Substitutions in an antibody Fv directed at an SCP2 sterol-binding domain

The surface covered by the binder lay on an SCP2 sterol-binding domain-containing protein from Oceanospirillaceae. It combined a hydrophobic patch on helices with neighboring strands and loops that offered charged side chains and exposed backbone. All structures and effects on binding described here were predicted by computation, and none was measured in a laboratory.

Target sequence: MSQDISVQRIFAKLAERFNAENASGLEAVFQFALEDADSFYIDVREQQFSANWGEHKDPDITLLLSEATLAEVVSGELDGMSAFLKGQLRAEGNLMLATRLGKLFR

Starting Fv: VH: EVQLVESGGGLVQPGGSLRLSCAASGYTYRFLYINWVRQAPGKGLEWVGWIRTRTGVATYAADFKRRFTFSLDTSKSTAYLQMNSLRAEDTAVYYCAKFPLGAPPNDDDDYVWGQGTLVTVSS VL: DIQMTQSPSSLSASVGDRVTITCSASQDINFFLNWYQQKPGKAPKVLIYFADRLESGVPSRFSGSGSGTDFTLTISSLQPEDFATYYCQQVAVAPYTFGQGTKVEIK

Structure prediction before any mutation:
């Protein structure tokens, strides 16, 4: 089982920044399909989240991006919506969830 | 450049089945999904569903979930629409299309529509 | 499902006229709205993506505006080649529903 160390640091950062108050009423699976690292998904429900290695069978939204772009978004160096509009981040599924994602991780 | 070519349309009786093909050329599988859209004669566009090229997972509009099945053959760069229990109201031109719905279009990932294939469901 | 309501269903206009077509979503779709042109016997062609962004190769007389639930396609000076049917499509949440269409006829 190959687990990317830099993605593990992203898991830790996501846990640090998760805002349970902004997750009220949300139940959704966010797939992170990384171009150059192990993919993972987060499952948000009951104002909590879990990070899980691999691909979920039926995610509500899939984000396709490089690990570097993800790290920049998670660190706050790059705005997620700006990355989307520049084509650095691509999304598939319920795009309204993308607009909530920034509030979920401050 | 990516091109999409539909085939497999024709005349079928009510209750019958038909499989449509959507062959991609320009051969780089760079898009996330292939959409199916239909248009009954003289009517508007109707989104049937899409299939995610990375996983083969399909999403259907509610009216089609039970009767239509999408699939992929990645070795042939071809998507399929299996239609079962066909009804007269399924008579339409069926398009496949690549939409960069989750991203701004660019030189590598732009809107592409096939020419359409006619399905006629009649006794 | 998100319902998309276009208005009007059809219109007649002269070359040079300003034409406005509206599209309303049954719920908030942010800017995730596309506009298409379709001529008889042809596949649809995207004109505007994400509410107000002009697709490459589309004449600048076409423009889009709006966000949330109310959207507008404008043709600033109608040309003979603009005789077609126009559709909006929400691209926020599957099923990615279309409006019923607006047929534009040249007088």

Binder residues are marked HC (heavy chain) or LC (light chain), and unmarked residues belong to the target. Numbering is sequential along each chain and follows no antibody scheme. Each mutant was made from, and compared with, the parent sequence, meaning the best design up to that point.

1. HC L32E, LC D28N and LC F50I were together predicted to destabilize the complex. In CDR-L2, the isoleucine still lay against F84 and also reached L85, but it may have been a poorer partner for F84 than an aromatic ring. HC position 32 made no lasting contact in either form, and LC position 28 only grazed M96.

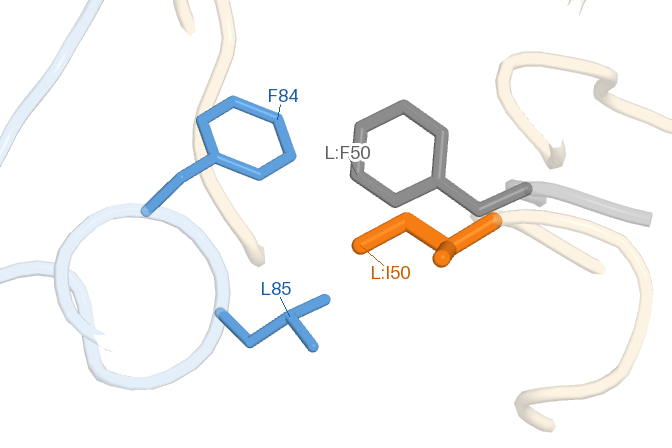
LC F50I is shown beside F84 and L85, with the old side chain gray, the new one orange and target residues blue. Throughout, dashed lines are the polar contacts of just the one model drawn; the text counts only contacts that most of the models share.

2. HC Y33R, HC R52Y and HC F99N left predicted stability about unchanged, and the parent sequence was kept. In CDR-H1, HC R33 rested on E92 as the tyrosine had, adding hydrogen bonds to the backbone of P59 and E92. In CDR-H2, HC R52Y traded a salt bridge with E92 for packing on P59 and a hydrogen bond to T62. HC position 99 had no steady contact. CDR-H3 lost packing on R90 and L85, which may have offset the gains.

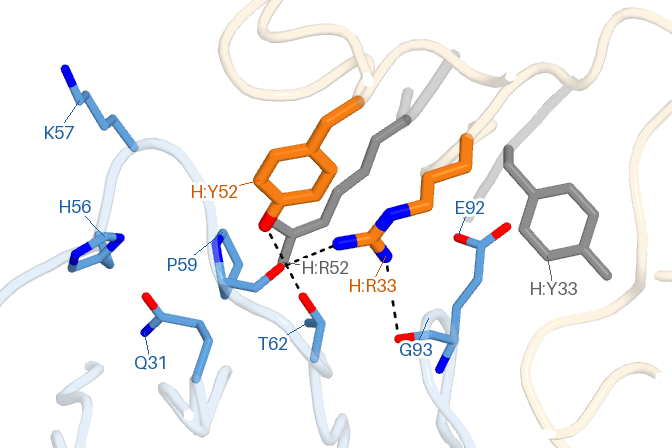
HC Y33R and HC R52Y are shown with target residues including P59, T62 and E92.

3. Combining HC Y33R and HC R52Y with HC A103Y was predicted to stabilize the complex, and this mutant became the parent sequence. HC R33 again bonded to the target backbone, while HC Y52 met P59 and hydrogen-bonded to E55 and T62. In CDR-H3, where the alanine had touched R90, HC Y103 lay against F84 and formed a backbone hydrogen bond with G87. HC L32 also settled onto T62 and L64. Comparison with mutant 2 suggested a benefit from an aromatic ring on the helical patch, although the mutants also differed at HC position 99.

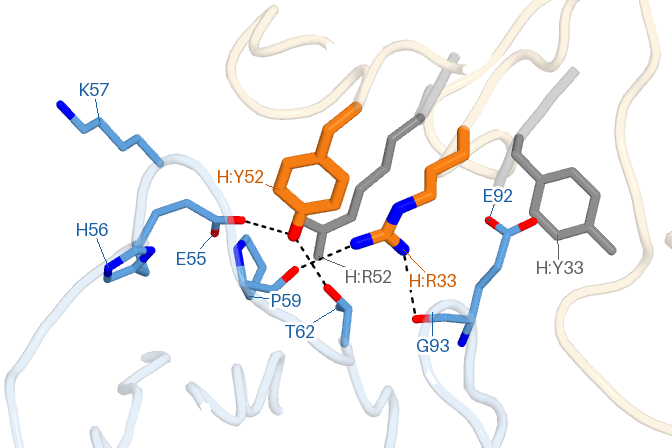
HC R52Y and HC Y33R are shown near E55, P59, T62 and E92.

4. The mutant carrying HC L32Y, LC V91D and LC Y96I was predicted to form a less stable complex. HC L32 had covered T62, L64 and E92, whereas the tyrosine only brushed E92. In CDR-L3, isoleucine could not supply the hydrogen bond that LC Y96 had made to the G93 backbone. LC D91 also put a charge near hydrophobic L95, a possible further cost.

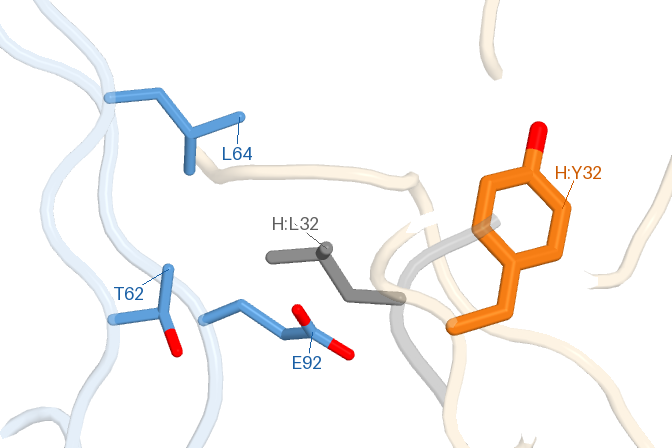
HC L32Y is shown with T62, L64 and E92.

5. HC Y103T, LC R53G and LC V91W were predicted to destabilize the complex severely. In the parent sequence, these positions had respectively engaged F84 and G87, leaned on L85 and skimmed L95. No reliable binding arrangement emerged for the mutant, so its contacts could not explain the result.

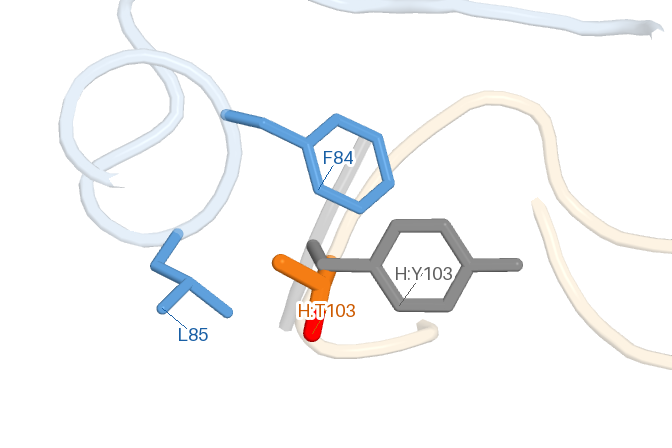
HC Y103T is shown with F84 and L85.

6. A large destabilization was predicted for HC L32V, HC G102L and HC D109E. Both CDR-H3 positions had been only marginally in contact with R90; now HC L102 packed against L64, R90 and A91, and HC E109 formed a salt bridge with R90. However, the shorter HC V32 lost its hold on the strands, and HC R33 exchanged its backbone hydrogen bonds for a salt bridge with E92. The new ion pairs apparently did not make up for these losses.

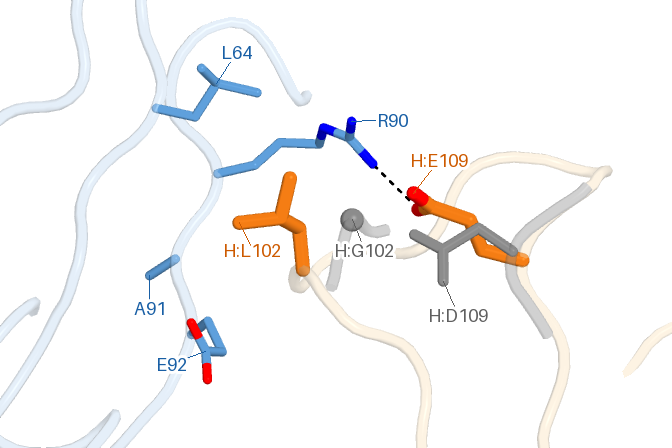
HC G102L and HC D109E are shown with L64, R90, A91 and E92, with the old binder superimposed on the new pose.

7. HC F31I with HC F99N was predicted to stabilize the complex, and both entered the parent sequence. Their own contacts did not explain this: before and after, HC position 31 had no steady partner and HC position 99 scarcely reached E92. The effect may have been indirect, since the backbone of LC A92 and LC A94 gained hydrogen bonds to M96 and N94, respectively.

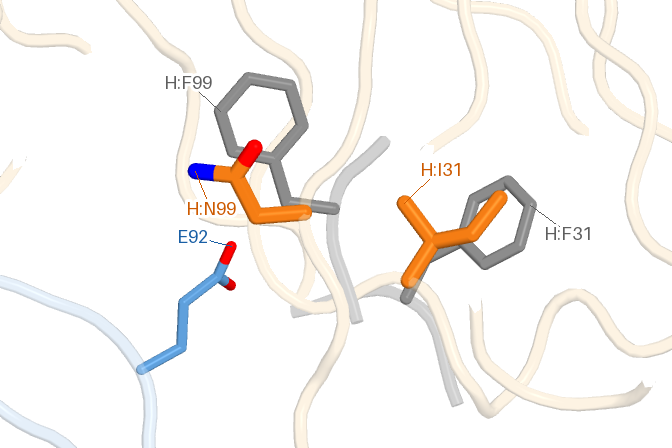
HC F99N and HC F31I are shown with E92.

8. Introducing HC Y103T and LC A94V was predicted to destabilize the complex. The threonine kept the backbone bond to G87 but lay against L85 instead of F84. The valine kept the backbone bond to N94 and added packing there. Loss of the aromatic contact with F84 seemed the likelier cause, though it was not tested alone.

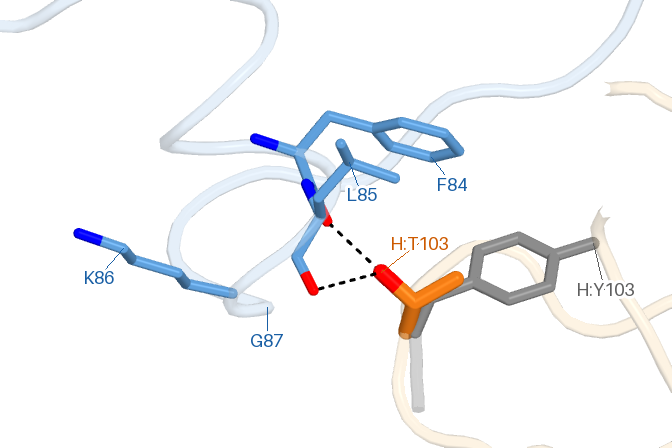
HC Y103T is shown beside F84, L85, K86 and G87.

9. With HC N99G, HC Y103L and HC D109G, predicted stability fell sharply. Like threonine, the leucine contacted L85 in place of F84, suggesting that hydrophobicity alone was not enough. The glycines replaced residues that had hardly touched E92 and R90, but they may have made CDR-H3 too flexible. LC F31 and LC F50 also lost contact with L85.

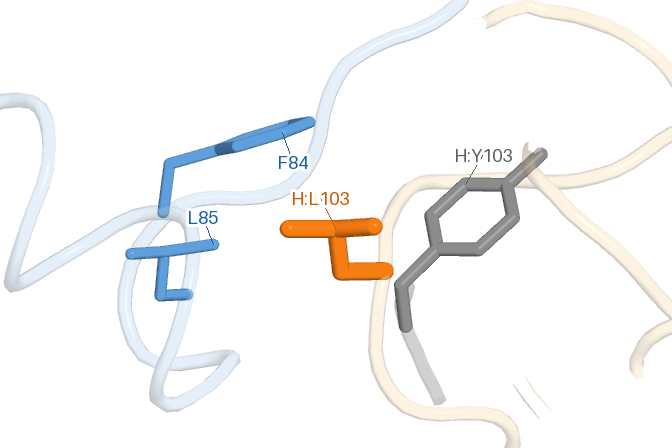
HC Y103L is shown with F84 and L85.

10. The reversions HC R33Y and HC Y52R, together with LC F31I, were predicted to destabilize the complex. HC Y33 still rested on E92 but lacked the arginine's hydrogen bonds to the target backbone. HC R52 retained contact with P59 and T62 and formed a salt bridge with E55, as HC R54 lost its own. LC I31 kept L85 and added M81. This pattern pointed to the bonds of HC R33 as the probable main loss.

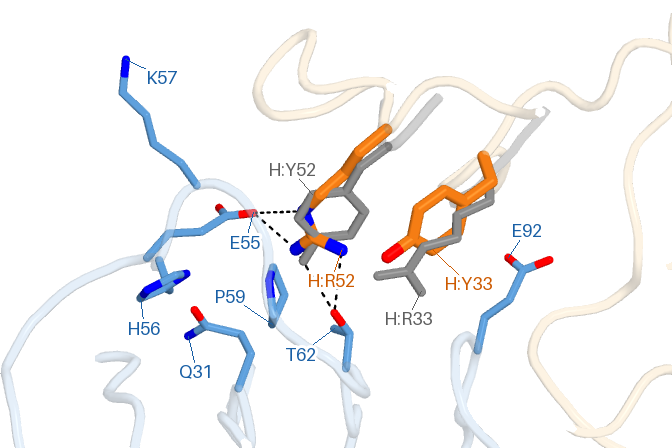
HC Y52R and HC R33Y are shown near E55, P59, T62 and E92.

11. In CDR-H2, HC T55A and HC V57Y lowered the predicted stability of the complex. The alanine stayed against K57 but had no hydroxyl to bond with its backbone, while the tyrosine covered K57 and D58 just as valine had. LC A94 also lost its bond to N94. The extra bulk apparently did not repay the missing hydrogen bonds.

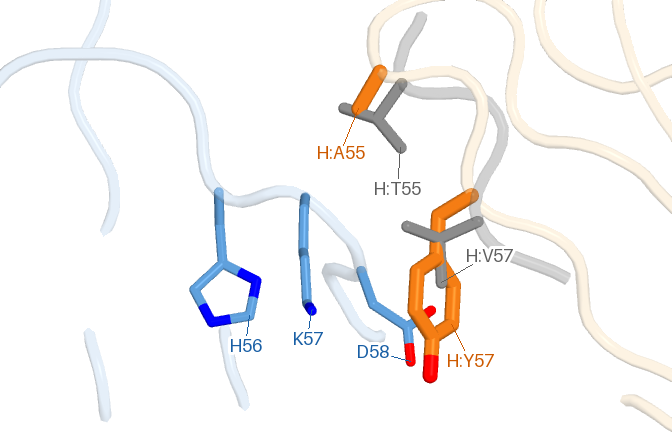
HC V57Y and HC T55A are shown with H56, K57 and D58.

12. HC T55S, HC P104V and LC Y96R were predicted to stabilize the complex and were carried into the parent sequence. LC R96 preserved the tyrosine's hydrogen bond to the G93 backbone and added a salt bridge with E92, a plausible source of the gain. HC S55 kept a hydroxyl and the bond to K57, while HC V104 gave up only a faint contact with L85. Meanwhile, HC R33 lost its hydrogen bonds with E92 but gained packing on G93, and HC Y52 lost its bond to T62.

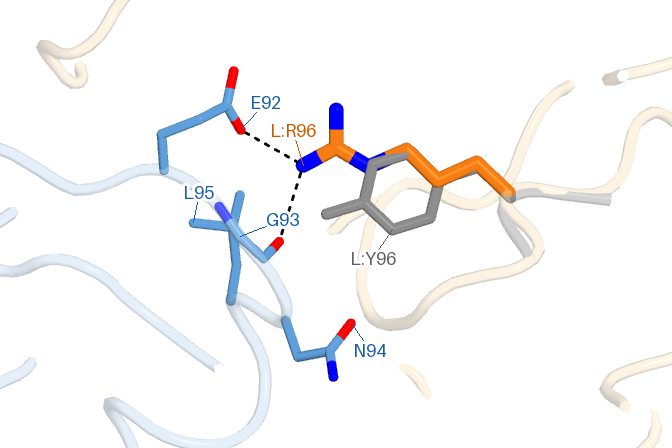
LC Y96R is shown with E92, G93, N94 and L95.

13. Destabilization was predicted for HC Y52G with LC N30L. Glycine removed the ring that had covered K57 and P59 and made no lasting contact itself. In CDR-L1, the leucine lay against M96 as the asparagine had. The uncovered target loop probably mattered more, although LC A92 also lost its backbone bond to M96.

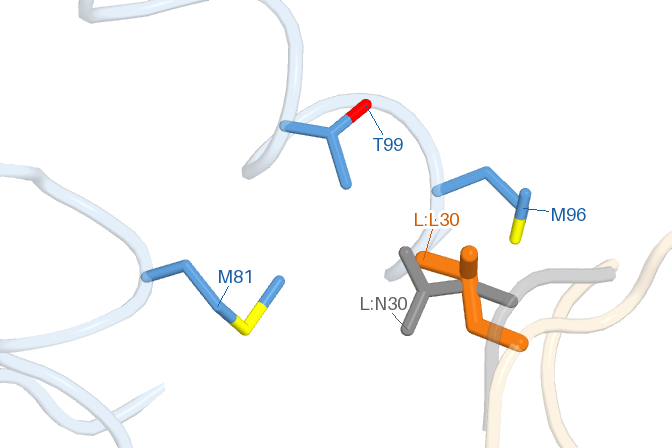
LC N30L is shown with M81, M96 and T99.

14. HC V57L, LC D28G and LC A94V were predicted to destabilize the complex strongly. The first two substitutions left their contacts much as before, against K57 and D58 and at the fringe of M96, respectively. LC V94 lost the backbone bond to N94, and nearby LC R96 lost its salt bridge with E92. Because valine had kept the N94 bond in mutant 8, its effect appeared to depend on the surrounding sequence.

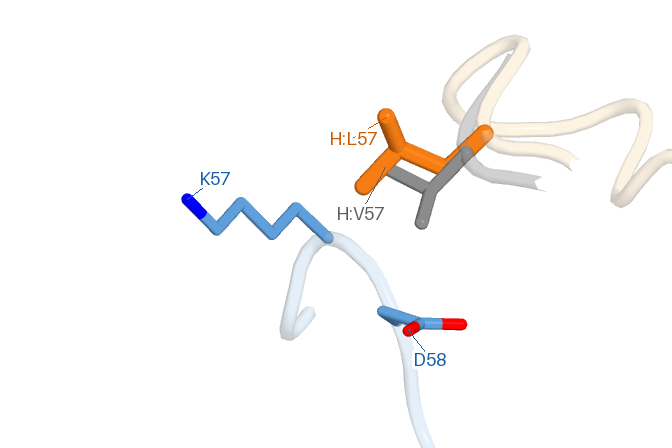
HC V57L is shown beside K57 and D58.

15. For HC Y103Q, LC F31H and LC F32Q, the prediction was a far less stable complex. The original aromatic residues had together covered M81, F84, L85, L95, M96 and T99. The Fv now sat differently, with LC H31 out of steady contact, HC Q103 bonded to the backbone of F84 and L89, and LC Q32 bonded to that of G93 while still touching L95. Polar groups seemed a poor replacement for rings that buried hydrophobic surface.

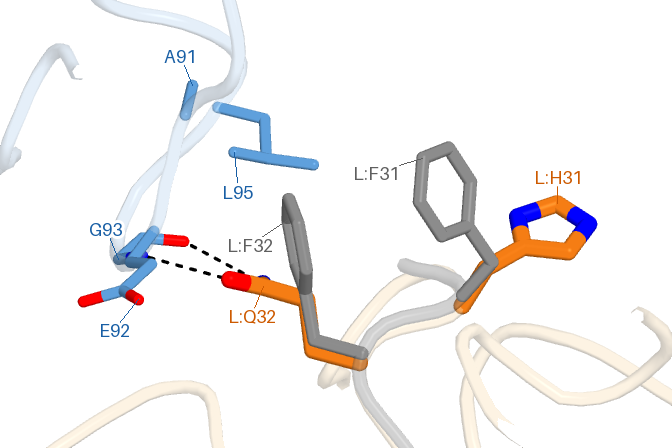
LC F32Q and LC F31H are shown with A91, E92, G93 and L95, with the old binder superimposed on the new pose.

16. The combination of HC L32W, HC S55L and LC V93A was predicted to destabilize the complex. The tryptophan kept the leucine's contacts and also reached A33 of the target. However, HC L55 could not hydrogen-bond to K57, echoing mutant 11, and the smaller LC A93 nearly lost contact with N94. The E92 salt bridge also passed from LC R96 to HC R33. Any of these changes could have contributed.

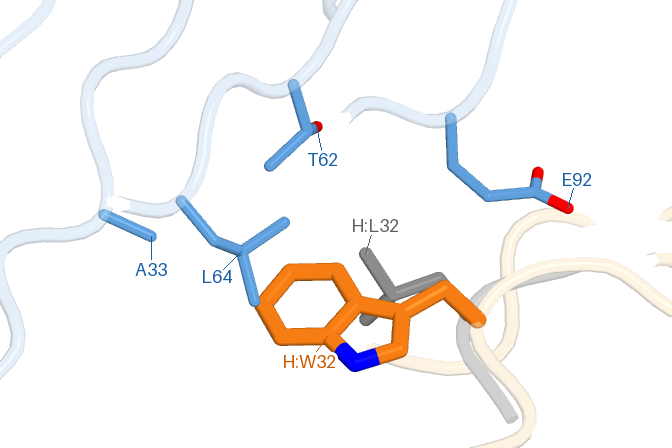
HC L32W is shown with target residues A33, T62, L64 and E92.

17. HC Y52H, LC F32L and LC F50W produced a large predicted destabilization. The histidine no longer held K57 or P59, the leucine kept L95 and M96 but lost M81 and T99, and the tryptophan kept F84 but lost L95. HC R33 also lost its bond to P59. Side-chain shape thus appeared to matter beyond general aromatic or hydrophobic character.

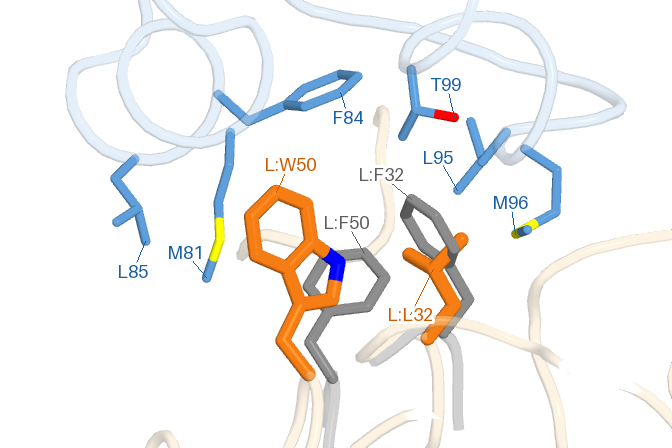
LC F32L and LC F50W are shown with M81, F84, L85, L95, M96 and T99.

Mutant 12 was the best design overall. It was predicted to form a far more stable complex than the starting Fv, and its interface was modelled with confidence. It carried HC F31I, HC Y33R, HC R52Y, HC T55S, HC F99N, HC A103Y, HC P104V and LC Y96R.

Final Fv: VH: EVQLVESGGGLVQPGGSLRLSCAASGYTYRILRINWVRQAPGKGLEWVGWIYTRSGVATYAADFKRRFTFSLDTSKSTAYLQMNSLRAEDTAVYYCAKNPLGYVPNDDDDYVWGQGTLVTVSS VL: DIQMTQSPSSLSASVGDRVTITCSASQDINFFLNWYQQKPGKAPKVLIYFADRLESGVPSRFSGSGSGTDFTLTISSLQPEDFATYYCQQVAVAPRTFGQGTKVEIK

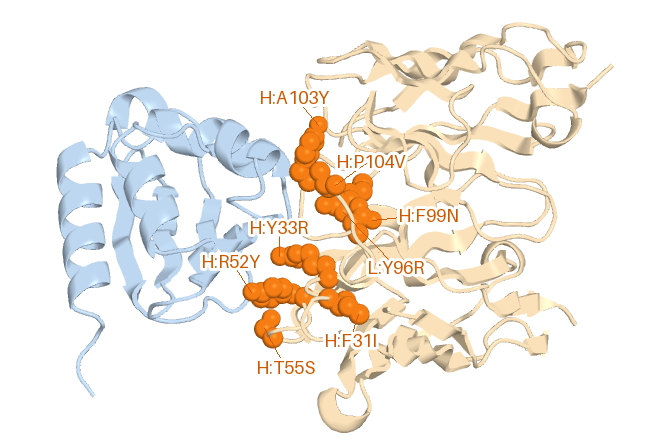
The whole final complex is shown with the target pale blue, the binder pale orange and side chains that differ from the start as orange spheres.

Because substitutions were always made in groups, the preferences of single positions remained inferences. On the helical patch of M81, F84, L85, L95 and M96, the predictions favored aromatic cover from HC Y103, LC F31, LC F32 and LC F50. On the strands, the favored design placed aliphatic HC L32 and HC L101 over L64 and paired LC R96 with E92, while the CDR-L3 backbone bonded to N94, L95 and M96. Along the loop from K57 to P59, the predictions favored HC R33 as a hydrogen-bond donor to the backbone, HC Y52 for packing, and a small hydroxyl-bearing residue at HC position 55. They disfavored mutants that made the aromatic residues smaller or more polar, removed that hydroxyl, or introduced glycines into the binding loops. Added salt bridges or bulk generally brought no predicted benefit when existing packing and backbone hydrogen bonds were both lost with them.